Tuning a minibinder against a FabA/FabZ dehydratase

The target is a FabA/FabZ beta-hydroxyacyl-(acyl-carrier-protein) dehydratase from Sporocytophaga, a member of an enzyme family used in bacterial fatty acid synthesis.

Target sequence: MLQEKNFYKVQAVEPVTEGSLKVRVELNEKHKIFEGHFPGNPVVPGVCMVQMIKEMLSSVLEKELTLVTGDNLKFMNIVNPEVNKFLDFDINYKQLEDSVIKVNNTIFFEDKVFFKFSGTFK

Starting binder, 66 residues: SPYIAAFFTNKAAEAAKDPKKKKKYAKYFKDNYGIDFKDPKFIKKAKKYLKEYGLDPNLLKLFINQ

Structure prediction before any mutation:
């Protein structure tokens, strides 16, 4: 898990309603992933953003999840962990039959949207 | 390896959705890093890299042949 690798820390979790989850994280800009992505210009990889969504959803559902489909990925703005140290996750999910979970997520902070993801896990 | 990390850029995900960008991006990585996205050896290395950093290897689907 990226959390266990000290990539991010969960600062707040707001379990607001059924199928809705809001999480604030603090990124670790000194994480070794950023040495390769990119030297002198750290950028949060898209794969890390989807992994964080998965870890948050797994925690709430108390279930190990794996990606089934990535239906839509929108890269709205680049996340530089030195400037964009805090991120808010707005996760909406619906549990379907056959243990499939449909997810829609927005990653933002204040008035800036960074990433949108829709897909399924099981 | 910093070269495998570069593969998981936002540009790689965008290129996977656009055939023209995918072809240009694949040539760039092959010429500069010896990376072939269809090579089973690369796929194995990429999955190992994901696991090493605590990521689900199944996420590779998002960046290879959507």

The target's site centers on a helix bearing Val47, Val50, Gln51 and Lys54, flanked by strand residues from Thr66 to Phe75, the region around His37, and the N terminus. All structures and binding changes here are computed, not measured. Each mutant carries binder substitutions made in the parent sequence, the best design so far, and replaces it only if predicted to bind better.

Binder Lys17 hydrogen-bonds to the target's Leu73 backbone, while Asp56 engages target Gln51, Lys54 and Thr66. Which way does p.Lys17Gln + p.Asp56Leu move predicted binding? Downward: it deteriorates, and no reliable complex emerges. Leucine cannot reproduce aspartate's side-chain hydrogen bond to Thr66, a plausible cause, although the substitutions are not separated.

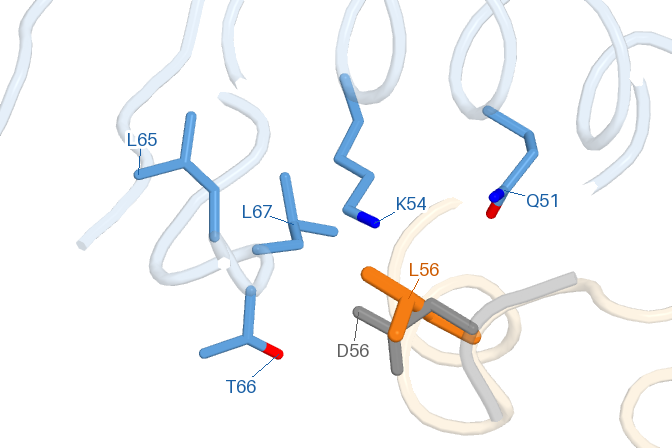
p.Asp56Leu beside target Gln51, Lys54, Thr66 and Leu67, with the old side chain gray, the new one orange and target residues blue. Only one of the repeated predictions is pictured each time, with dashes for its possible hydrogen bonds; the text follows the consensus of the predictions, so the two can differ.

Binder Ala6 grazes target Gly36, His37 and Phe38; Leu55 nestles among target Leu2, Val47, Cys48 and Gln51. Does p.Ala6Asp + p.Leu55Val push computed affinity up or down? Neither, it seems. The shorter valine loses Val47 and Cys48, while Asp6 settles against His37 and Phe38, so losses and gains may cancel.

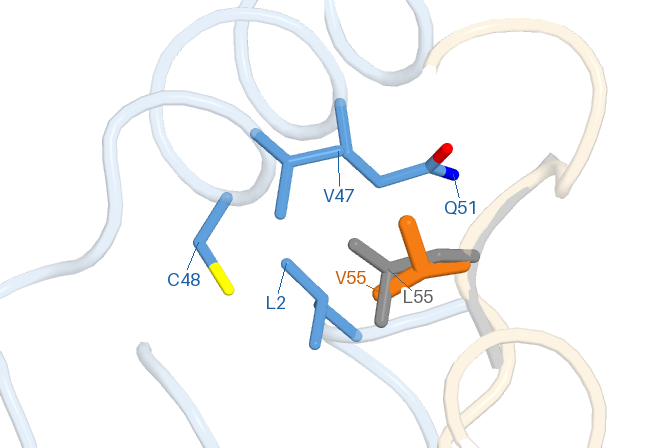
p.Leu55Val with target Leu2, Val47, Cys48 and Gln51.

Binder Phe8 and Phe63 both rest on target Val47, and Phe63 also on Gly46. Is p.Phe8Met + p.Phe63Tyr predicted to bind less well than the parent sequence? No, about as well. Met8 keeps Val47, reaches Pro45 and makes a backbone hydrogen bond to His37, perhaps compensating for Tyr63, which only skims Val47.

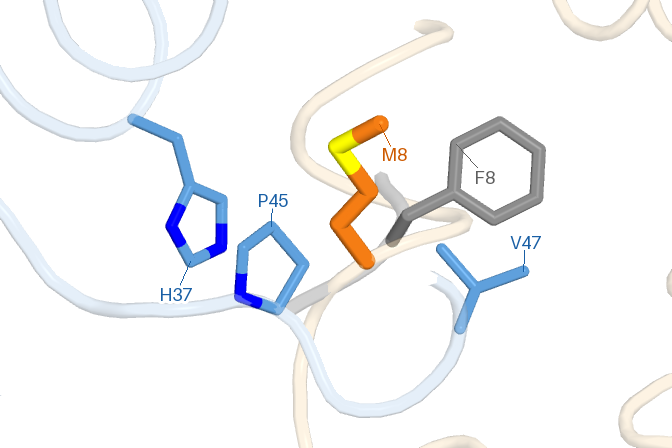
p.Phe8Met with target His37, Pro45 and Val47.

Binder Asp31 has no stable target partner, and Leu55 sits among target Leu2, Val47, Cys48 and Gln51. What direction does modelled binding take with p.Asp31Lys + p.Leu55Met? Upward, and this becomes the parent sequence. Met55 keeps the same partners, and Lys31 finds none. Binder Asp56 takes over a hydrogen bond to the target's Leu67 backbone from Asn58, and binder Leu59 reaches target Val50. Flexible methionine may let the loop settle better, though Lys31 could contribute indirectly.

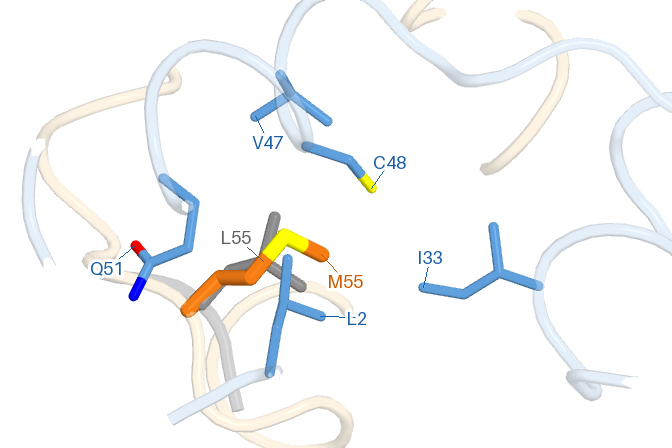
p.Leu55Met with target Leu2, Ile33, Val47, Cys48 and Gln51.

Binder Ala5 now meets target Gly36 and His37, Glu14 meets Phe75, Lys17 brushes Asp71 to Leu73, and Phe63 covers Gly46 and Val47. Would p.Ala5Leu + p.Glu14Ser + p.Lys17Arg + p.Phe63Tyr raise or lower predicted affinity? It stays about level. Arg17 and Tyr63 hydrogen-bond to the target backbone at Gly70 and Val47 respectively, possibly offsetting Ser14's fainter contact with Phe75. Leu5 shifts to target Ile33.

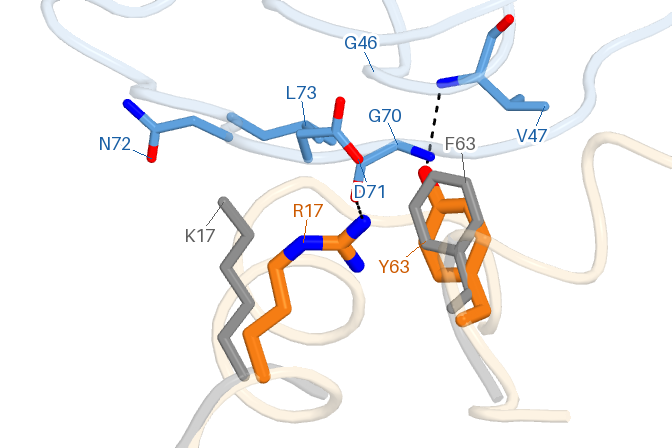
p.Lys17Arg + p.Phe63Tyr with target Gly46, Val47 and Gly70 to Leu73.

Binder Thr9 lies against target His37 and Phe38, Lys17 and Tyr49 touch the target lightly, and Asp56 hydrogen-bonds to target Gln51, Thr66 and Leu67. Is weaker binding expected of p.Thr9His + p.Lys17Arg + p.Tyr49Arg + p.Asp56Ile? Yes, far weaker, with no dependable placement. Arg17 was tolerated before, so suspicion falls on the others, especially nonpolar isoleucine in aspartate's polar surroundings.

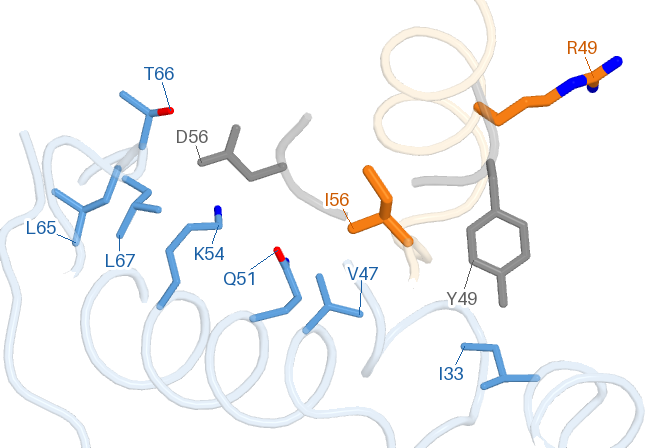
p.Tyr49Arg + p.Asp56Ile overlaid on the parent's pose, with target Ile33, Val47, Gln51, Lys54, Thr66 and Leu67.

Binder Ala6 and Lys17 make glancing contacts, Glu14 leans on target Phe75, and Asp56 links target Gln51, Lys54, Thr66 and Leu67. How does predicted binding respond to p.Ala6Asn + p.Glu14Phe + p.Lys17Thr + p.Asp56Asn? It deteriorates. Asn6 meets target Gly36 and His37, but Phe14 and Thr17 disengage, and Asn56 retains only its backbone bond to Gln51. Aspartate's charge may matter as well as its shape, though the other losses could also be responsible.

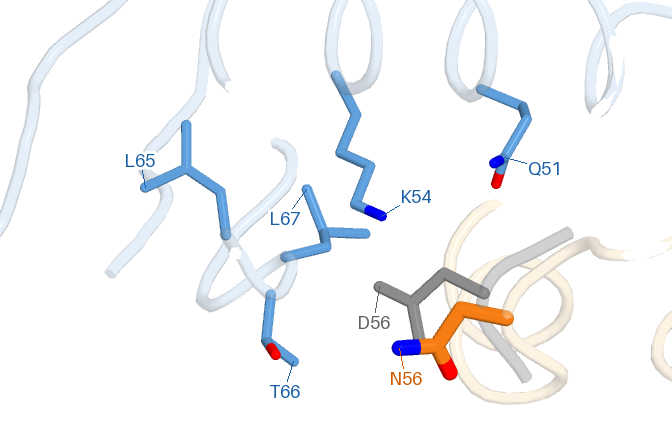
p.Asp56Asn with target Gln51, Lys54 and Leu65 to Leu67.

Binder Lys17 skims target Asp71 to Leu73, and Lys51 has no lasting partner. Does computed affinity rise or fall with p.Lys17Gln + p.Lys51Glu? Neither appreciably. Gln17 lies against Leu73 and hydrogen-bonds to its backbone, while Glu51 stays unengaged. Glutamine's tolerance here points to Leu56 as the first mutant's problem.

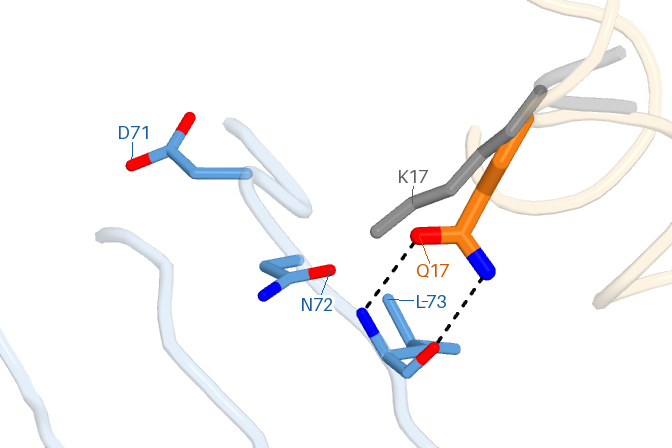
p.Lys17Gln with target Asp71, Asn72 and Leu73.

Binder Ala5 contacts target Gly36 and His37, Leu50 contacts Val47, Tyr53 covers His31 and Ile33, and Asn58 hydrogen-bonds to Thr66. Does p.Ala5Met + p.Leu50Gln + p.Tyr53Ala + p.Asn58Phe bind less well in the model? Yes, much less well, and its position is uncertain. Removing an aromatic ring, making a leucine polar and sacrificing a hydrogen bond could each hurt.

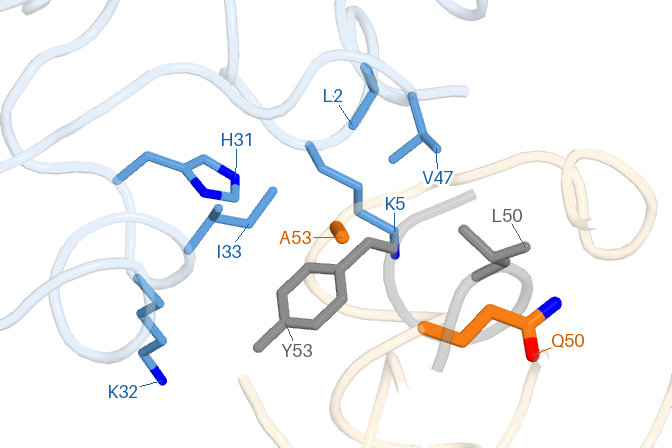
p.Leu50Gln + p.Tyr53Ala with target Leu2, Lys5, His31 to Ile33 and Val47.

Binder Asn10 touches target Phe75, Lys30 and Lys51 have no steady partners, and Met55 occupies the pocket by target Leu2. Where does p.Asn10Gln + p.Lys30Leu + p.Lys51Glu + p.Met55Leu take predicted binding? Downward. Gln10 adds a hydrogen bond to Phe75's backbone and Leu55 keeps methionine's partners, but binder Ala5 loses target Gly36 and Asp56 fits less closely against Thr66. This is consistent with a preference for Met55, without isolating it.

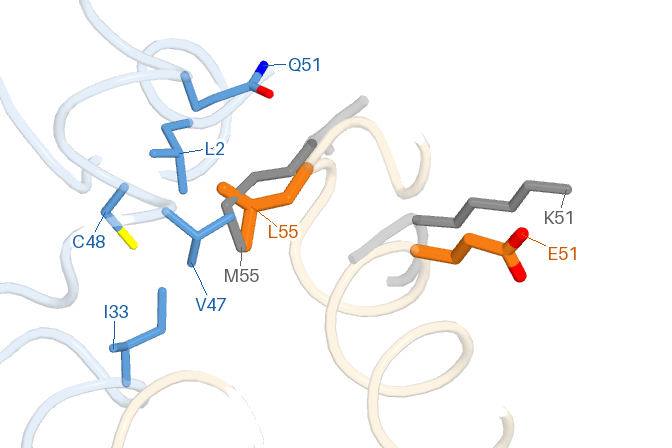
p.Lys51Glu + p.Met55Leu with target Leu2, Ile33, Val47, Cys48 and Gln51.

Binder Thr9 rests on target His37 and Phe38, and Gly54 hydrogen-bonds to target Met1, backbone to backbone. Does p.Thr9Ile + p.Gly54Asp send modelled affinity up or down? Down. Ile9 loses contact, while Asp54 gives up the Met1 bond and approaches target Glu4. Repulsion between these acids is a likely cost, and the loop may need glycine's flexibility.

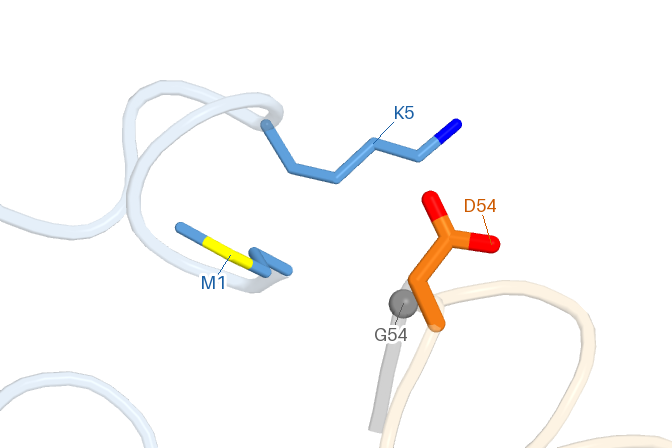
p.Gly54Asp with target Met1 and Lys5.

Binder Ala13 sits against target Phe75, and Leu59 fits among target Val47, Val50, Gln51 and Leu67. Is p.Ala13Asp + p.Leu59Phe a poorer predicted binder than the parent sequence? Yes, by far, and no trustworthy complex forms. A carboxylate against an aromatic face and a bulky ring in a leucine-sized space are both plausible liabilities.

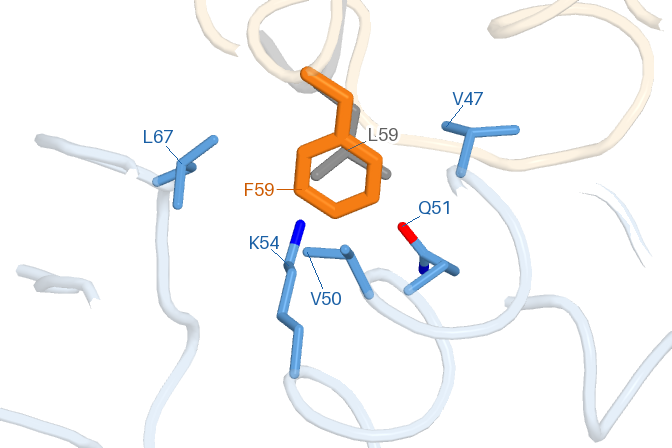
p.Leu59Phe with target Val47, Val50, Gln51, Lys54 and Leu67.

Binder Ala6 grazes the target around His37, Thr9 meets His37 and Phe38, Glu14 meets Phe75, and Lys61 brushes Leu67 and Val68. Which way does expected binding go with p.Ala6Glu + p.Thr9Ser + p.Glu14Met + p.Lys61Ile? It improves, and all four enter the parent sequence. Met14 lies on Phe75 and Ile61 on Leu67 and Val68, while binder Tyr49 gains a hydrogen bond to target His37. Glu6 disengages and Ser9 only skims Phe38. Better nonpolar matching may help, but no substitution can claim sole credit.

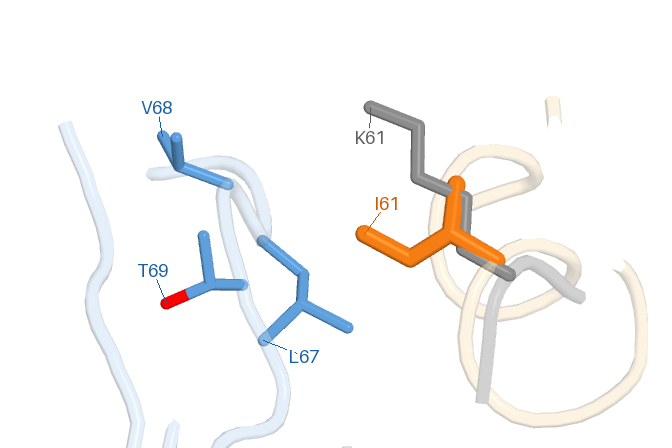
p.Lys61Ile with target Leu67, Val68 and Thr69.

Binder Tyr53 covers target His31 and Ile33, and Asp56 keeps its network around target Thr66. Does p.Tyr53Phe + p.Asp56Leu lift or lower predicted affinity? It lowers it sharply, leaving no credible binding arrangement. Phenylalanine preserves the ring, so losing aspartate again seems the likelier cause.

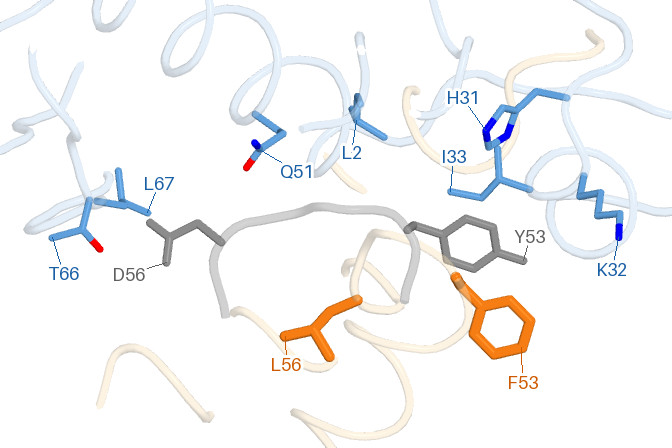
p.Tyr53Phe + p.Asp56Leu overlaid on the parent's pose, with target Leu2, His31 to Ile33, Gln51, Thr66 and Leu67.

Binder Leu50 now just grazes target Val47, while Leu59 contacts Val47, Val50, Gln51 and Leu67. Is p.Leu50Met + p.Leu59Phe computed to bind less well? Yes, far less well. Met50 stays marginal, and Phe59 adds target Lys54 to leucine's partners. Binder Asp56 gains a salt bridge to Lys54 but fits less snugly there and at Thr66, and Tyr49 loses its bond to target His37. Both Phe59 mutants fare badly, suggesting that the ring crowds its neighbors.

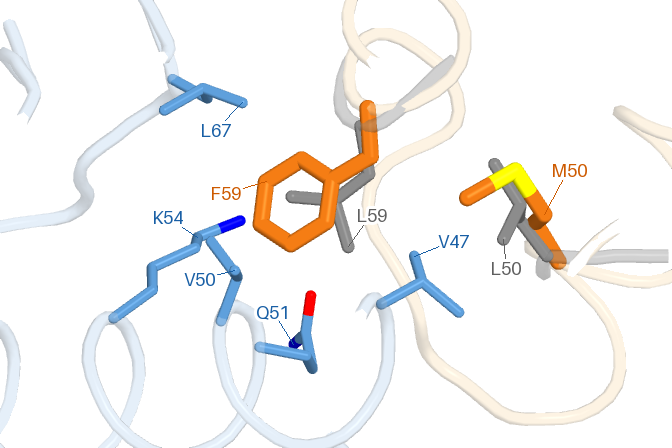
p.Leu50Met + p.Leu59Phe with target Val47, Val50, Gln51, Lys54 and Leu67.

Binder Lys17 now hydrogen-bonds to the target's Asp71 backbone, and Ile61 lies on target Leu67 and Val68. What happens to predicted binding with p.Lys17Gln + p.Ile61Lys? It improves, giving a new parent sequence. Gln17 rests against target Leu73 and bonds to its backbone, while the restored Lys61 makes only light contact. Isoleucine is evidently dispensable. Glutamine's amide suits an exposed strand edge, but its earlier mutant showed no gain, so the contacts do not fully explain this one.

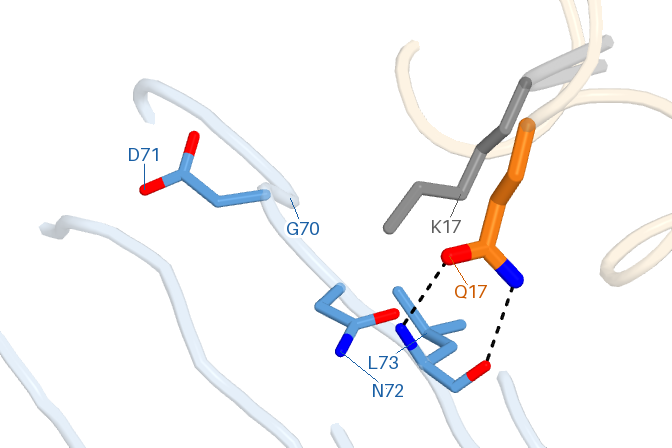
p.Lys17Gln with target Gly70, Asp71, Asn72 and Leu73.

This last mutant is the best overall, with a confidently modelled interface and far better predicted binding than the start. It carries p.Ala6Glu + p.Thr9Ser + p.Glu14Met + p.Lys17Gln + p.Asp31Lys + p.Leu55Met.

Final sequence: SPYIAEFFSNKAAMAAQDPKKKKKYAKYFKKNYGIDFKDPKFIKKAKKYLKEYGMDPNLLKLFINQ

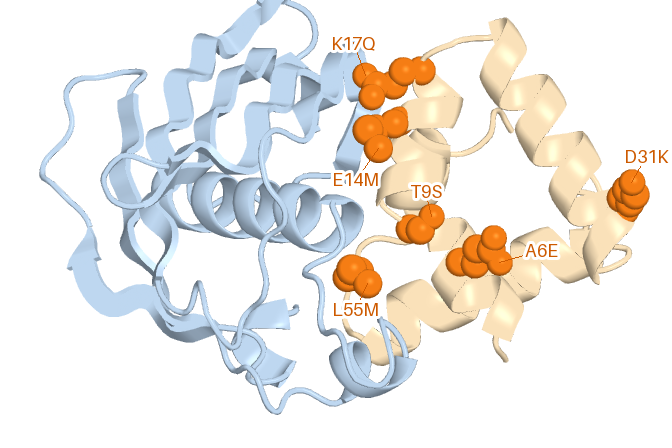
The final complex, with the target pale blue, the binder pale orange and side chains that differ from the start as orange spheres.

The predictions favor a binder anchored by its loop: Gly54 against the backbone of target Met1, a flexible, nonpolar Met55 between target Leu2 and Val47, and Asp56 hydrogen-bonding to target Thr66 and Leu67. Binder Leu59, Leu62 and Phe63 cover the hydrophobic patch of target Val47, Val50, Leu67 and Leu73. Target Phe75 appears to suit small Ala13 and nonpolar Met14, with the amides of binder Asn10 and Gln17 bonding to nearby target backbone. Binder Tyr49 and Tyr53 supply a hydrogen bond and an aromatic surface toward target His37 and Ile33 respectively.

The predictions argue most consistently against replacing binder Asp56 or putting phenylalanine at 59 and, more tentatively, against acids at 13 or 54. Binder positions 6, 8, 17, 61 and 63 tolerate some variation. Because every mutant combines substitutions, these preferences remain inferences.